Biochemist: The target is the tRNA threonylcarbamoyladenosine biosynthesis protein TsaE, from Alphaproteobacteria.

Target sequence: MQKKNKENGIEFFVESEKDTELIARRLAKIVQKKDIVALSGDLGVGKTVFARAFINALPGALEEVLSPSFPILQIYERAKVEVYHFDFFRLEKPEDAFELGIEEAFGCAISLIEWPERLDFFLPKKSLEIEISFLGGVTERVIKMSGSKVWSKRIRNI

Starting minibinder: GAERFEVPFDVDPELLMRVLRLLGYVAEVVGPRAVEIEPSEEGDPADAAREAVERYQRRERARR

This is the structural model for those sequences.
């Protein structure tokens, strides 16, 4: 796994799911209540692997984590915080997110959002944006983290 | 102090208020076509409201 610091974020060149899981666990150690983590990438790229490692790295009972594509939202109760795990693949309009508890999530919990582009302009600019991309091989990926100046500072040593 | 934003007739003021709150602003519907937004470190409230309105209107036009 190779890490490259960029002006507005970090890029990781990963070779396996284990590398993806390690990055997710490191991020989990620095997140705080009301943080919003927007996780983008094509189907099958590794978003669920990232999500599972992220959620289970927060103190609490081990959970079976799948992308909630059908129910759209799954809530995980961790020792000190809740994680609202959204998958907006099936979201028709950004407005529909209001009926799915997004206001509560952003106000009181950690939000982990797959397919964040479906929120369009409803996604706050303060969100941490993580993009996972195929790198050409079967298991190789690029994981790009970017965000505000505050986020860039917070993620510098992941 | 708080800034009054005039809401176009084709945009629901309640929806705009909720979007602004989602983005981290303190916002209230204060009239039939008006949302009041407090100053914020999140950014310029008037710019945020204007962008939200423009994107909503663009999306509504594209649906036709």
């Amino acid at each position: 796994m190779q890490k490259k610091n960029k002006e507005n974020g970090i890029e990781f060149f990963v070779e396996s799911e284990k590398d993806t899981e390690l990055i997710a666990r490191r991020l989990a150690k620095i997140v705080q209540k009301k943080d919003i983590v927007a996780l983008s990438g094509d189907l099958g790229v590794g978003k669920t692997v990232f999500a599972r490692a992220f959620i289970n790295a927060l103190p609490g009972a081990l959970e079976e984590v799948l992308s909630p594509s059908f129910p759209i939202l799954q809530i995980y109760e961790r020792a000190k915080v809740e994680v609202y795990h959204f998958d907006f693949f099936r979201l028709e309009k950004p407005e529909d997110a209001f009926e799915l508890g997004i206001e509560e999530a952003f106000g009181c919990a950690i939000s982990l959002i797959e397919w964040p582009e479906r929120l369009d302009f409803f996604l706050p600019k303060k969100s941490l944006e993580i993009e996972i991309s195929f790198l050409g091989g079967v298991t190789e990926r690029v994981i790009k983290m970017s965000g505000s100046k505050v986020w860039s500072k917070r993620i510098r040593n992941i | 102090g708080a800034e009054r934003f005039e809401v176009p007739f084709d945009v629901d003021p309640e929806l705009l208020m909720r979007v602004l709150r989602l983005l981290g602003y303190v916002a209230e519907v204060v009239g039939p076509r008006a949302v009041e937004i407090e100053p914020s470190e999140e950014g310029d409230p008037a710019d945020a409201a204007r962008e939200a309105v423009e994107r909503y209107q663009r999306r509504e036009r594209a649906r036709r």

Every structure here, and every verdict on whether binding rises, falls or holds, is computed rather than measured.

What happens with glutamine in place of the binder's Leu23?

Structural biologist: Leu23, in the first helix, rests against the target's Phe122 and Pro124. Computed binding goes up, and this mutant becomes the running best. Glutamine still touches Pro124 and hydrogen-bonds to the target's backbone at Phe121, Leu123 and Lys125, probably anchoring that loop better than leucine does.

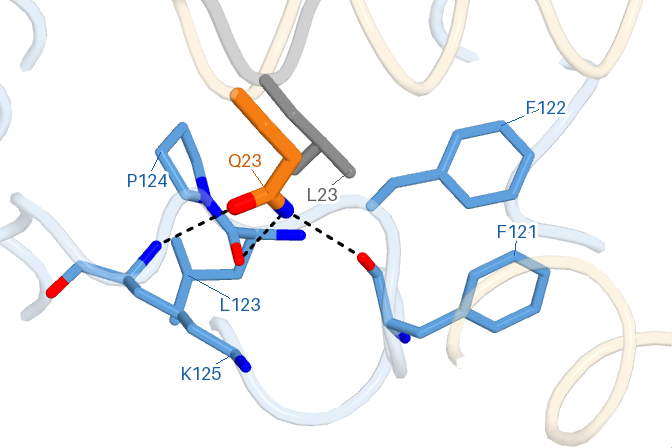
Glutamine (orange) in place of Leu23 (gray), with target residues Phe121 through Lys125 (blue). Throughout, dashed lines are the polar contacts of just the one model drawn; the text goes by what most predictions agree on, which may be fewer bonds.

Biochemist: What about valine in place of Leu22 and phenylalanine in place of Arg55?

Structural biologist: Leu22 nestles among the target's Phe98, Ile102, Glu103, Phe106 and Phe122. Arg55, in the second helix, salt-bridges to target Asp120 and touches Phe121. Computed binding goes down sharply. Valine reaches only Phe98 and Phe106, while phenylalanine lies against Asp120 and Phe121. Poorer filling of the hydrophobic patch is plausible, but either swap could be responsible.

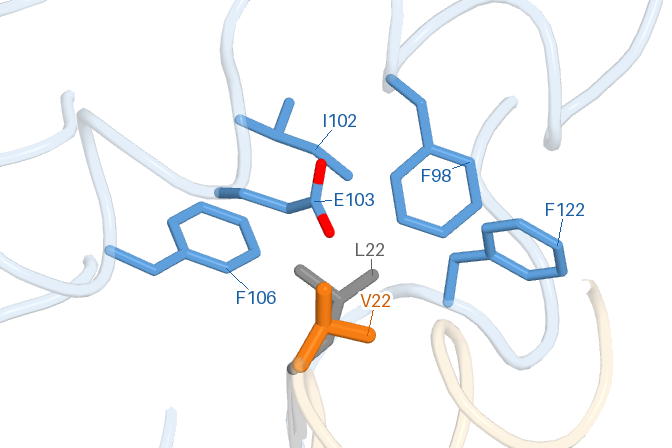
Valine in place of Leu22, with target Phe98, Ile102, Glu103, Phe106 and Phe122.

Biochemist: And histidine in place of Pro13, alanines in place of Arg18 and Leu22, and leucine in place of Gln23?

Structural biologist: All sit in the first helix. Pro13 has no lasting contact, Arg18 touches target Phe98 and pairs with Glu103, Leu22 fills the hydrophobic patch, and Gln23 holds the loop. The combination is predicted to be severely damaging. No reliable bound arrangement emerges, so I can only suspect that too many anchors disappear together.

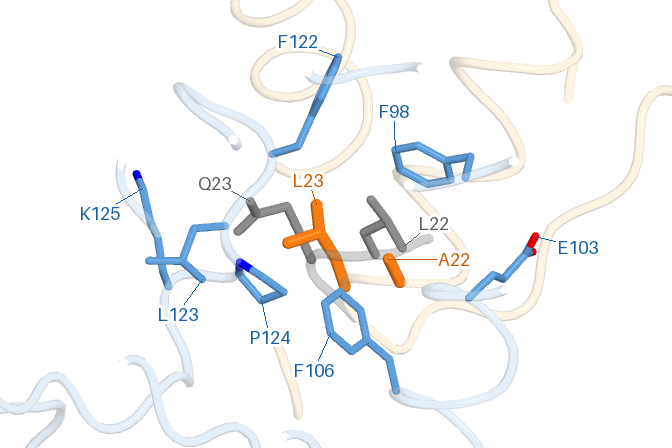
Alanine and leucine in place of Leu22 and Gln23, with target residues including Phe98, Phe106 and Pro124.

Biochemist: How does isoleucine in place of Gln23 fare?

Structural biologist: Gln23 bonds to the target loop's backbone and touches Pro124. The swap is predicted to be tolerated, with no clear gain, so glutamine stays. Isoleucine leans on target Phe121 and Phe122, and the binder's Glu51 trades its salt bridge to target Lys125 for contact with Phe121. Added packing may offset the lost polar interactions.

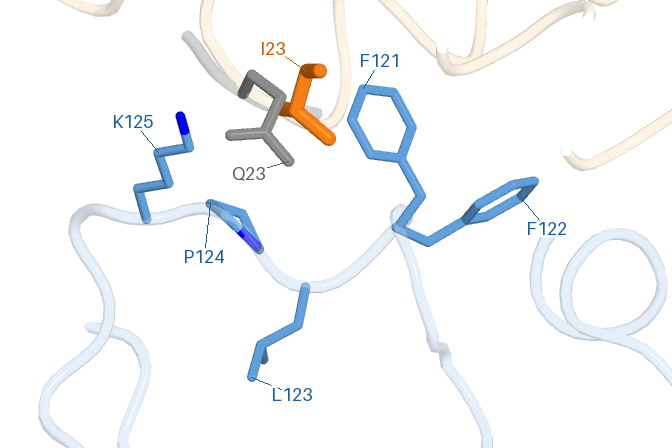
Isoleucine in place of Gln23, with target Phe121 through Lys125.

Biochemist: Suppose we have lysine in place of Val19, valine in place of Gln23, tryptophan in place of Gly24 and histidine in place of Arg59?

Structural biologist: Val19, in the first helix, touches target Phe121 and Phe122, and Gln23 grips that same loop. Gly24, in a binder loop, grazes target Lys126, while Arg59, in the second helix, pairs with target Glu95. Computed binding goes down steeply, and the binder cannot be placed with confidence. Lysine's charge may suit the aromatic surface poorly, though no swap is isolated.

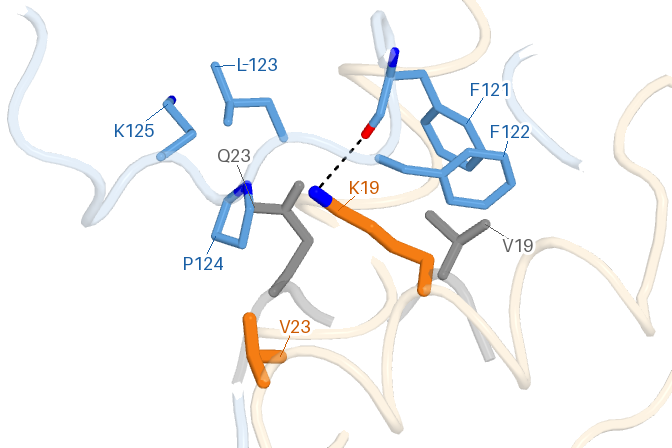
Lysine and valine in place of Val19 and Gln23, with target Phe121 through Lys125.

Biochemist: What does glutamate in place of Arg55 do?

Structural biologist: Arg55 pairs with target Asp120 and lies against Phe121. This mutant is predicted to be highly damaging. Glutamate keeps the Phe121 contact but brings a negative charge near Asp120, so repulsion is the likely cause.

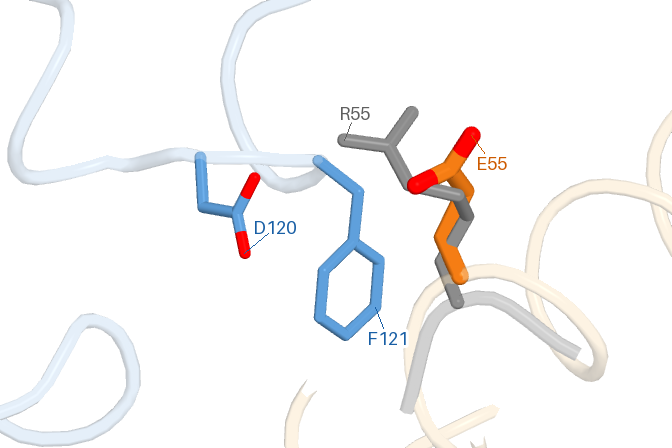
Glutamate in place of Arg55, with target Asp120 and Phe121.

Biochemist: And valine in place of Gln23, by itself?

Structural biologist: Gln23 supplies the hydrogen bonds to the target's backbone. Computed binding goes down. Valine touches target Phe121, Phe122 and Pro124, and the salt bridge to target Lys125 disappears. Being smaller than isoleucine, valine perhaps packs too loosely to compensate.

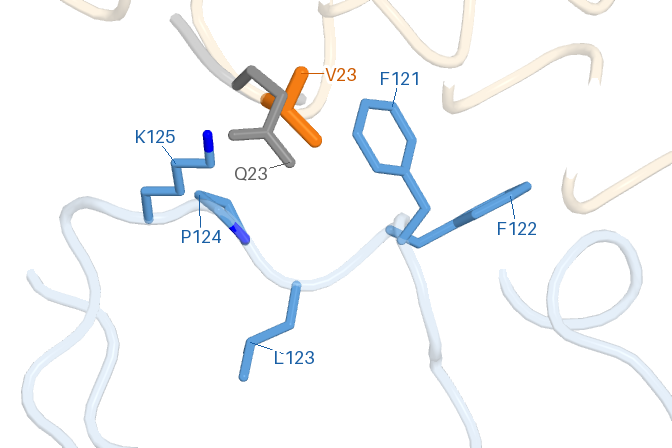
Valine in place of Gln23, with target Phe121 through Lys125.

Biochemist: What about serine in place of Leu15, isoleucine in place of Leu22, alanine in place of Glu51 and glutamine in place of Arg59?

Structural biologist: In the first helix, Leu15 touches target Glu95, Phe98 and Phe122, and Leu22 occupies the hydrophobic patch. In the second, Glu51 and Arg59 pair with target Lys125 and Glu95, respectively. The set is predicted to be very damaging and yields no trustworthy complex. Losing packing and charge pairing together may explain it.

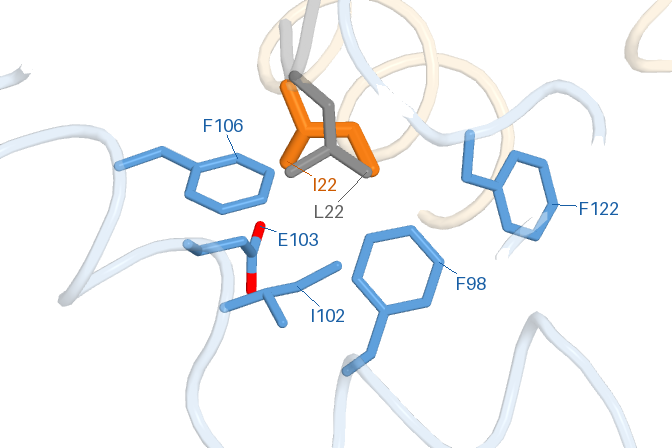
Isoleucine in place of Leu22, with target Phe98, Ile102, Glu103, Phe106 and Phe122.

Biochemist: And only alanine in place of Glu51?

Structural biologist: Glu51 forms the salt bridge to target Lys125. Here computed binding goes down. Alanine makes no stable contact, and the binder's Gln23 loses its bonds to target Leu123 and Lys125, suggesting that the bridge helps position the loop for glutamine.

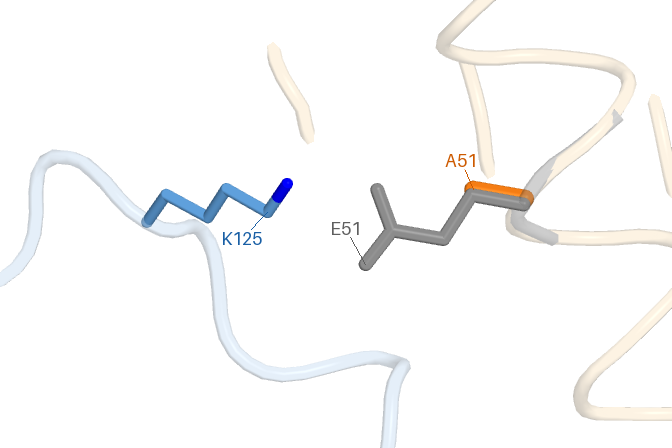
Alanine in place of Glu51, with target Lys125.

Biochemist: How about lysine in place of Arg55?

Structural biologist: Arg55 engages target Asp120 and Phe121. The swap is predicted to be advantageous and joins Gln23 in the running best. Lysine lies against Phe121 without the Asp120 salt bridge, so that bridge appears dispensable. The contacts don't explain the gain.

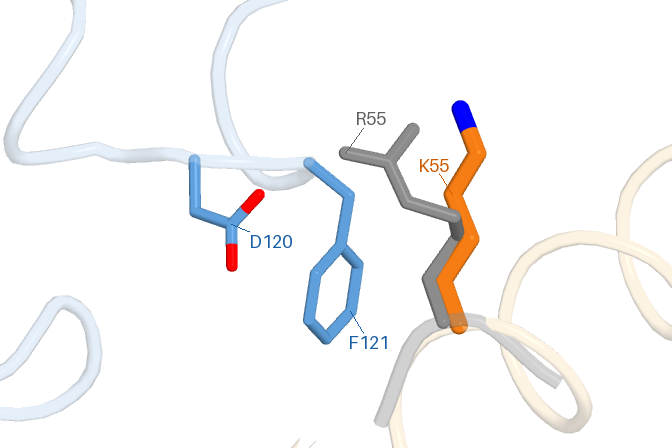
Lysine in place of Arg55, with target Asp120 and Phe121.

Biochemist: What comes of isoleucine in place of Val19 and methionine in place of Arg59?

Structural biologist: Val19 touches target Phe121 and Phe122, and Arg59 pairs with target Glu95. Computed binding goes up, and both swaps are carried forward. Isoleucine keeps valine's partners, while methionine settles against target Pro94 and Phe121. The binder's Arg63 now touches target Lys93 and pairs with Glu95, which binder Glu60 also approaches. Better hydrophobic coverage may help, though neither swap can take sole credit.

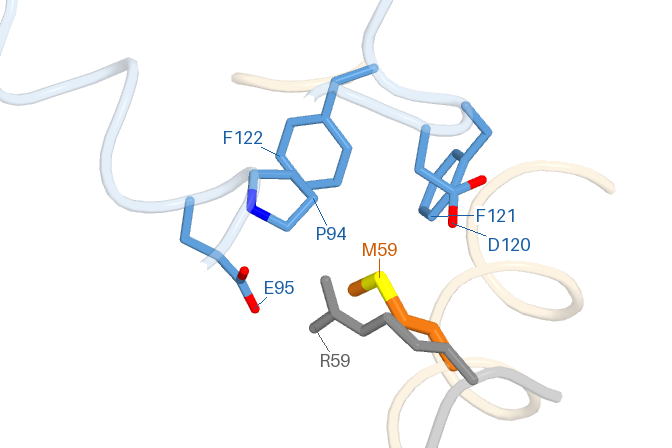
Methionine in place of Arg59, with target residues including Pro94, Glu95 and Phe121.

Biochemist: And asparagine in place of Arg18 with valine in place of Glu60?

Structural biologist: Arg18 rests on target Phe98 and pairs with Glu103; Glu60, in the second helix, sits near the target's like-charged Glu95. Computed binding goes down a long way. Asparagine retains only Phe98, valine has no regular partner, and binder Gln23 loses much of its hold on the loop. I suspect the missing Glu103 bridge, but the effects aren't separated.

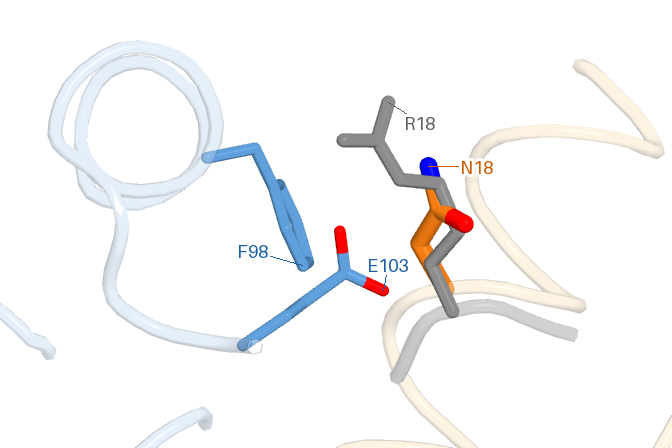
Asparagine in place of Arg18, with target Phe98 and Glu103.

Biochemist: What about proline in place of Glu41?

Structural biologist: Glu41 lies in a binder loop without persistent target contact. Computed binding is essentially unchanged, and the running best stands. Proline makes no contact either, which probably explains it.

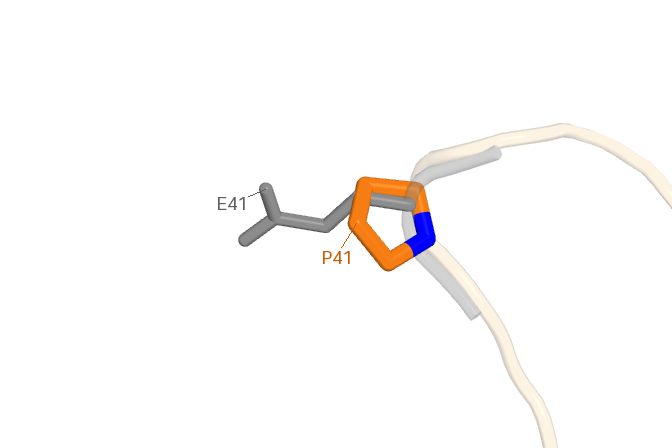
Proline in place of Glu41, with no target residue close enough to draw.

Biochemist: Alanine in place of Arg58?

Structural biologist: Arg58 is in the second helix but doesn't engage the target. The swap is predicted to be tolerated and isn't kept. Alanine also lacks a partner, so the long side chain seems unnecessary.

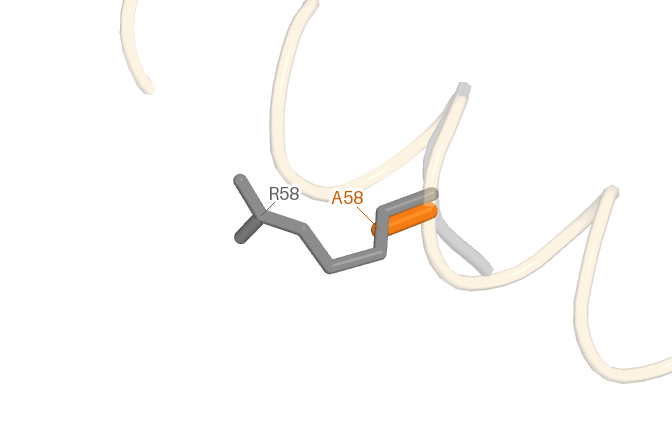
Alanine in place of Arg58, with no target residue nearby.

Biochemist: Arginine in place of Glu14?

Structural biologist: Glu14, in the first helix, has no consistent target partner. Computed binding stays about level, and glutamate remains. Arginine finds no partner either, so charge here probably matters little.

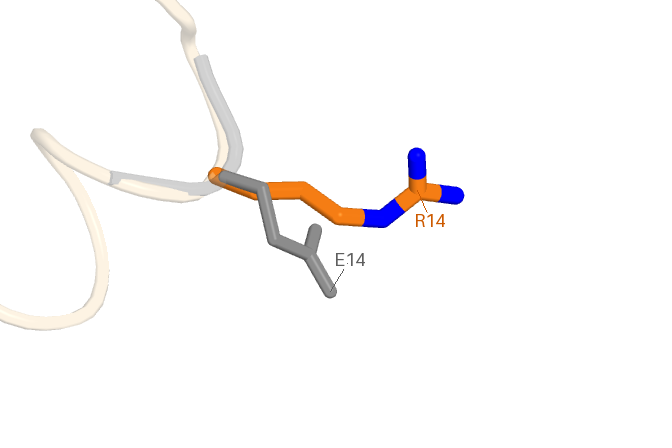
Arginine in place of Glu14, with no target residue in range.

Biochemist: What about proline in place of Glu41, tryptophan in place of Glu42, isoleucine in place of Ala52 and tryptophan in place of Tyr56?

Structural biologist: In the binder's loop, Glu41 is unengaged and Glu42 brushes target Lys126. In the second helix, Ala52 skims target Phe121 and Tyr56 rests on it. This mutant is predicted to be advantageous and becomes the running best. Trp56 spans target Glu95, Phe121 and Phe122, Ile52 still only skims Phe121, and Pro41 and Trp42 make no lasting contact. Binder Ile19 loses touch with Phe121. The broader ring at position 56 is a plausible contributor, but only Pro41 has a separate result, and that is neutral.

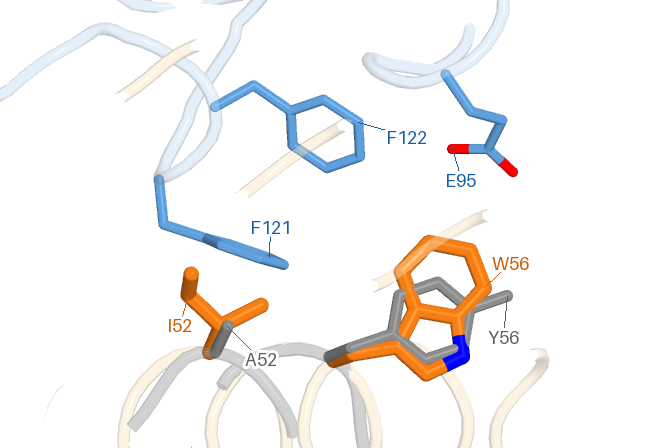
Tryptophan and isoleucine in place of Tyr56 and Ala52, with target Glu95, Phe121 and Phe122.

Biochemist: Which design is best overall?

Structural biologist: That one, with computed binding far above the start. It carries Ile19, Gln23, Pro41, Trp42, Ile52, Lys55, Trp56 and Met59.

Final sequence: GAERFEVPFDVDPELLMRILRLQGYVAEVVGPRAVEIEPSPWGDPADAAREIVEKWQRMERARR

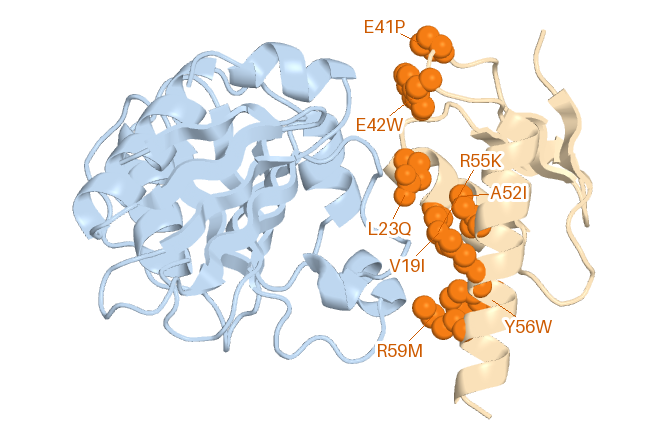
The whole final complex, with the target pale blue, the binder pale orange and side chains that differ from the start as orange spheres.

Biochemist: So what does this target want from a binder?

Structural biologist: The predictions favor hydrophobic cover for its phenylalanines. Binder Leu22 sits against target Phe98, Phe106 and Phe122, while binder Ile19, Trp56 and Met59 cover the surface around target Pro94, Phe121 and Phe122, though the evidence for these positions comes from combined swaps. Binder position 23 suits glutamine, bonding to the target loop's backbone, or about equally isoleucine; leucine and valine fare worse.

Around that center, the predictions favor keeping binder Glu51 opposite target Lys125 and probably binder Arg18 opposite target Glu103, with lysine at binder position 55. They argue against a negative charge there, beside target Asp120, and less certainly against shrinking binder Leu22 or putting a charge at position 19. Swaps away from the interface, at binder positions 14, 41 and 58, offer little predicted benefit alone.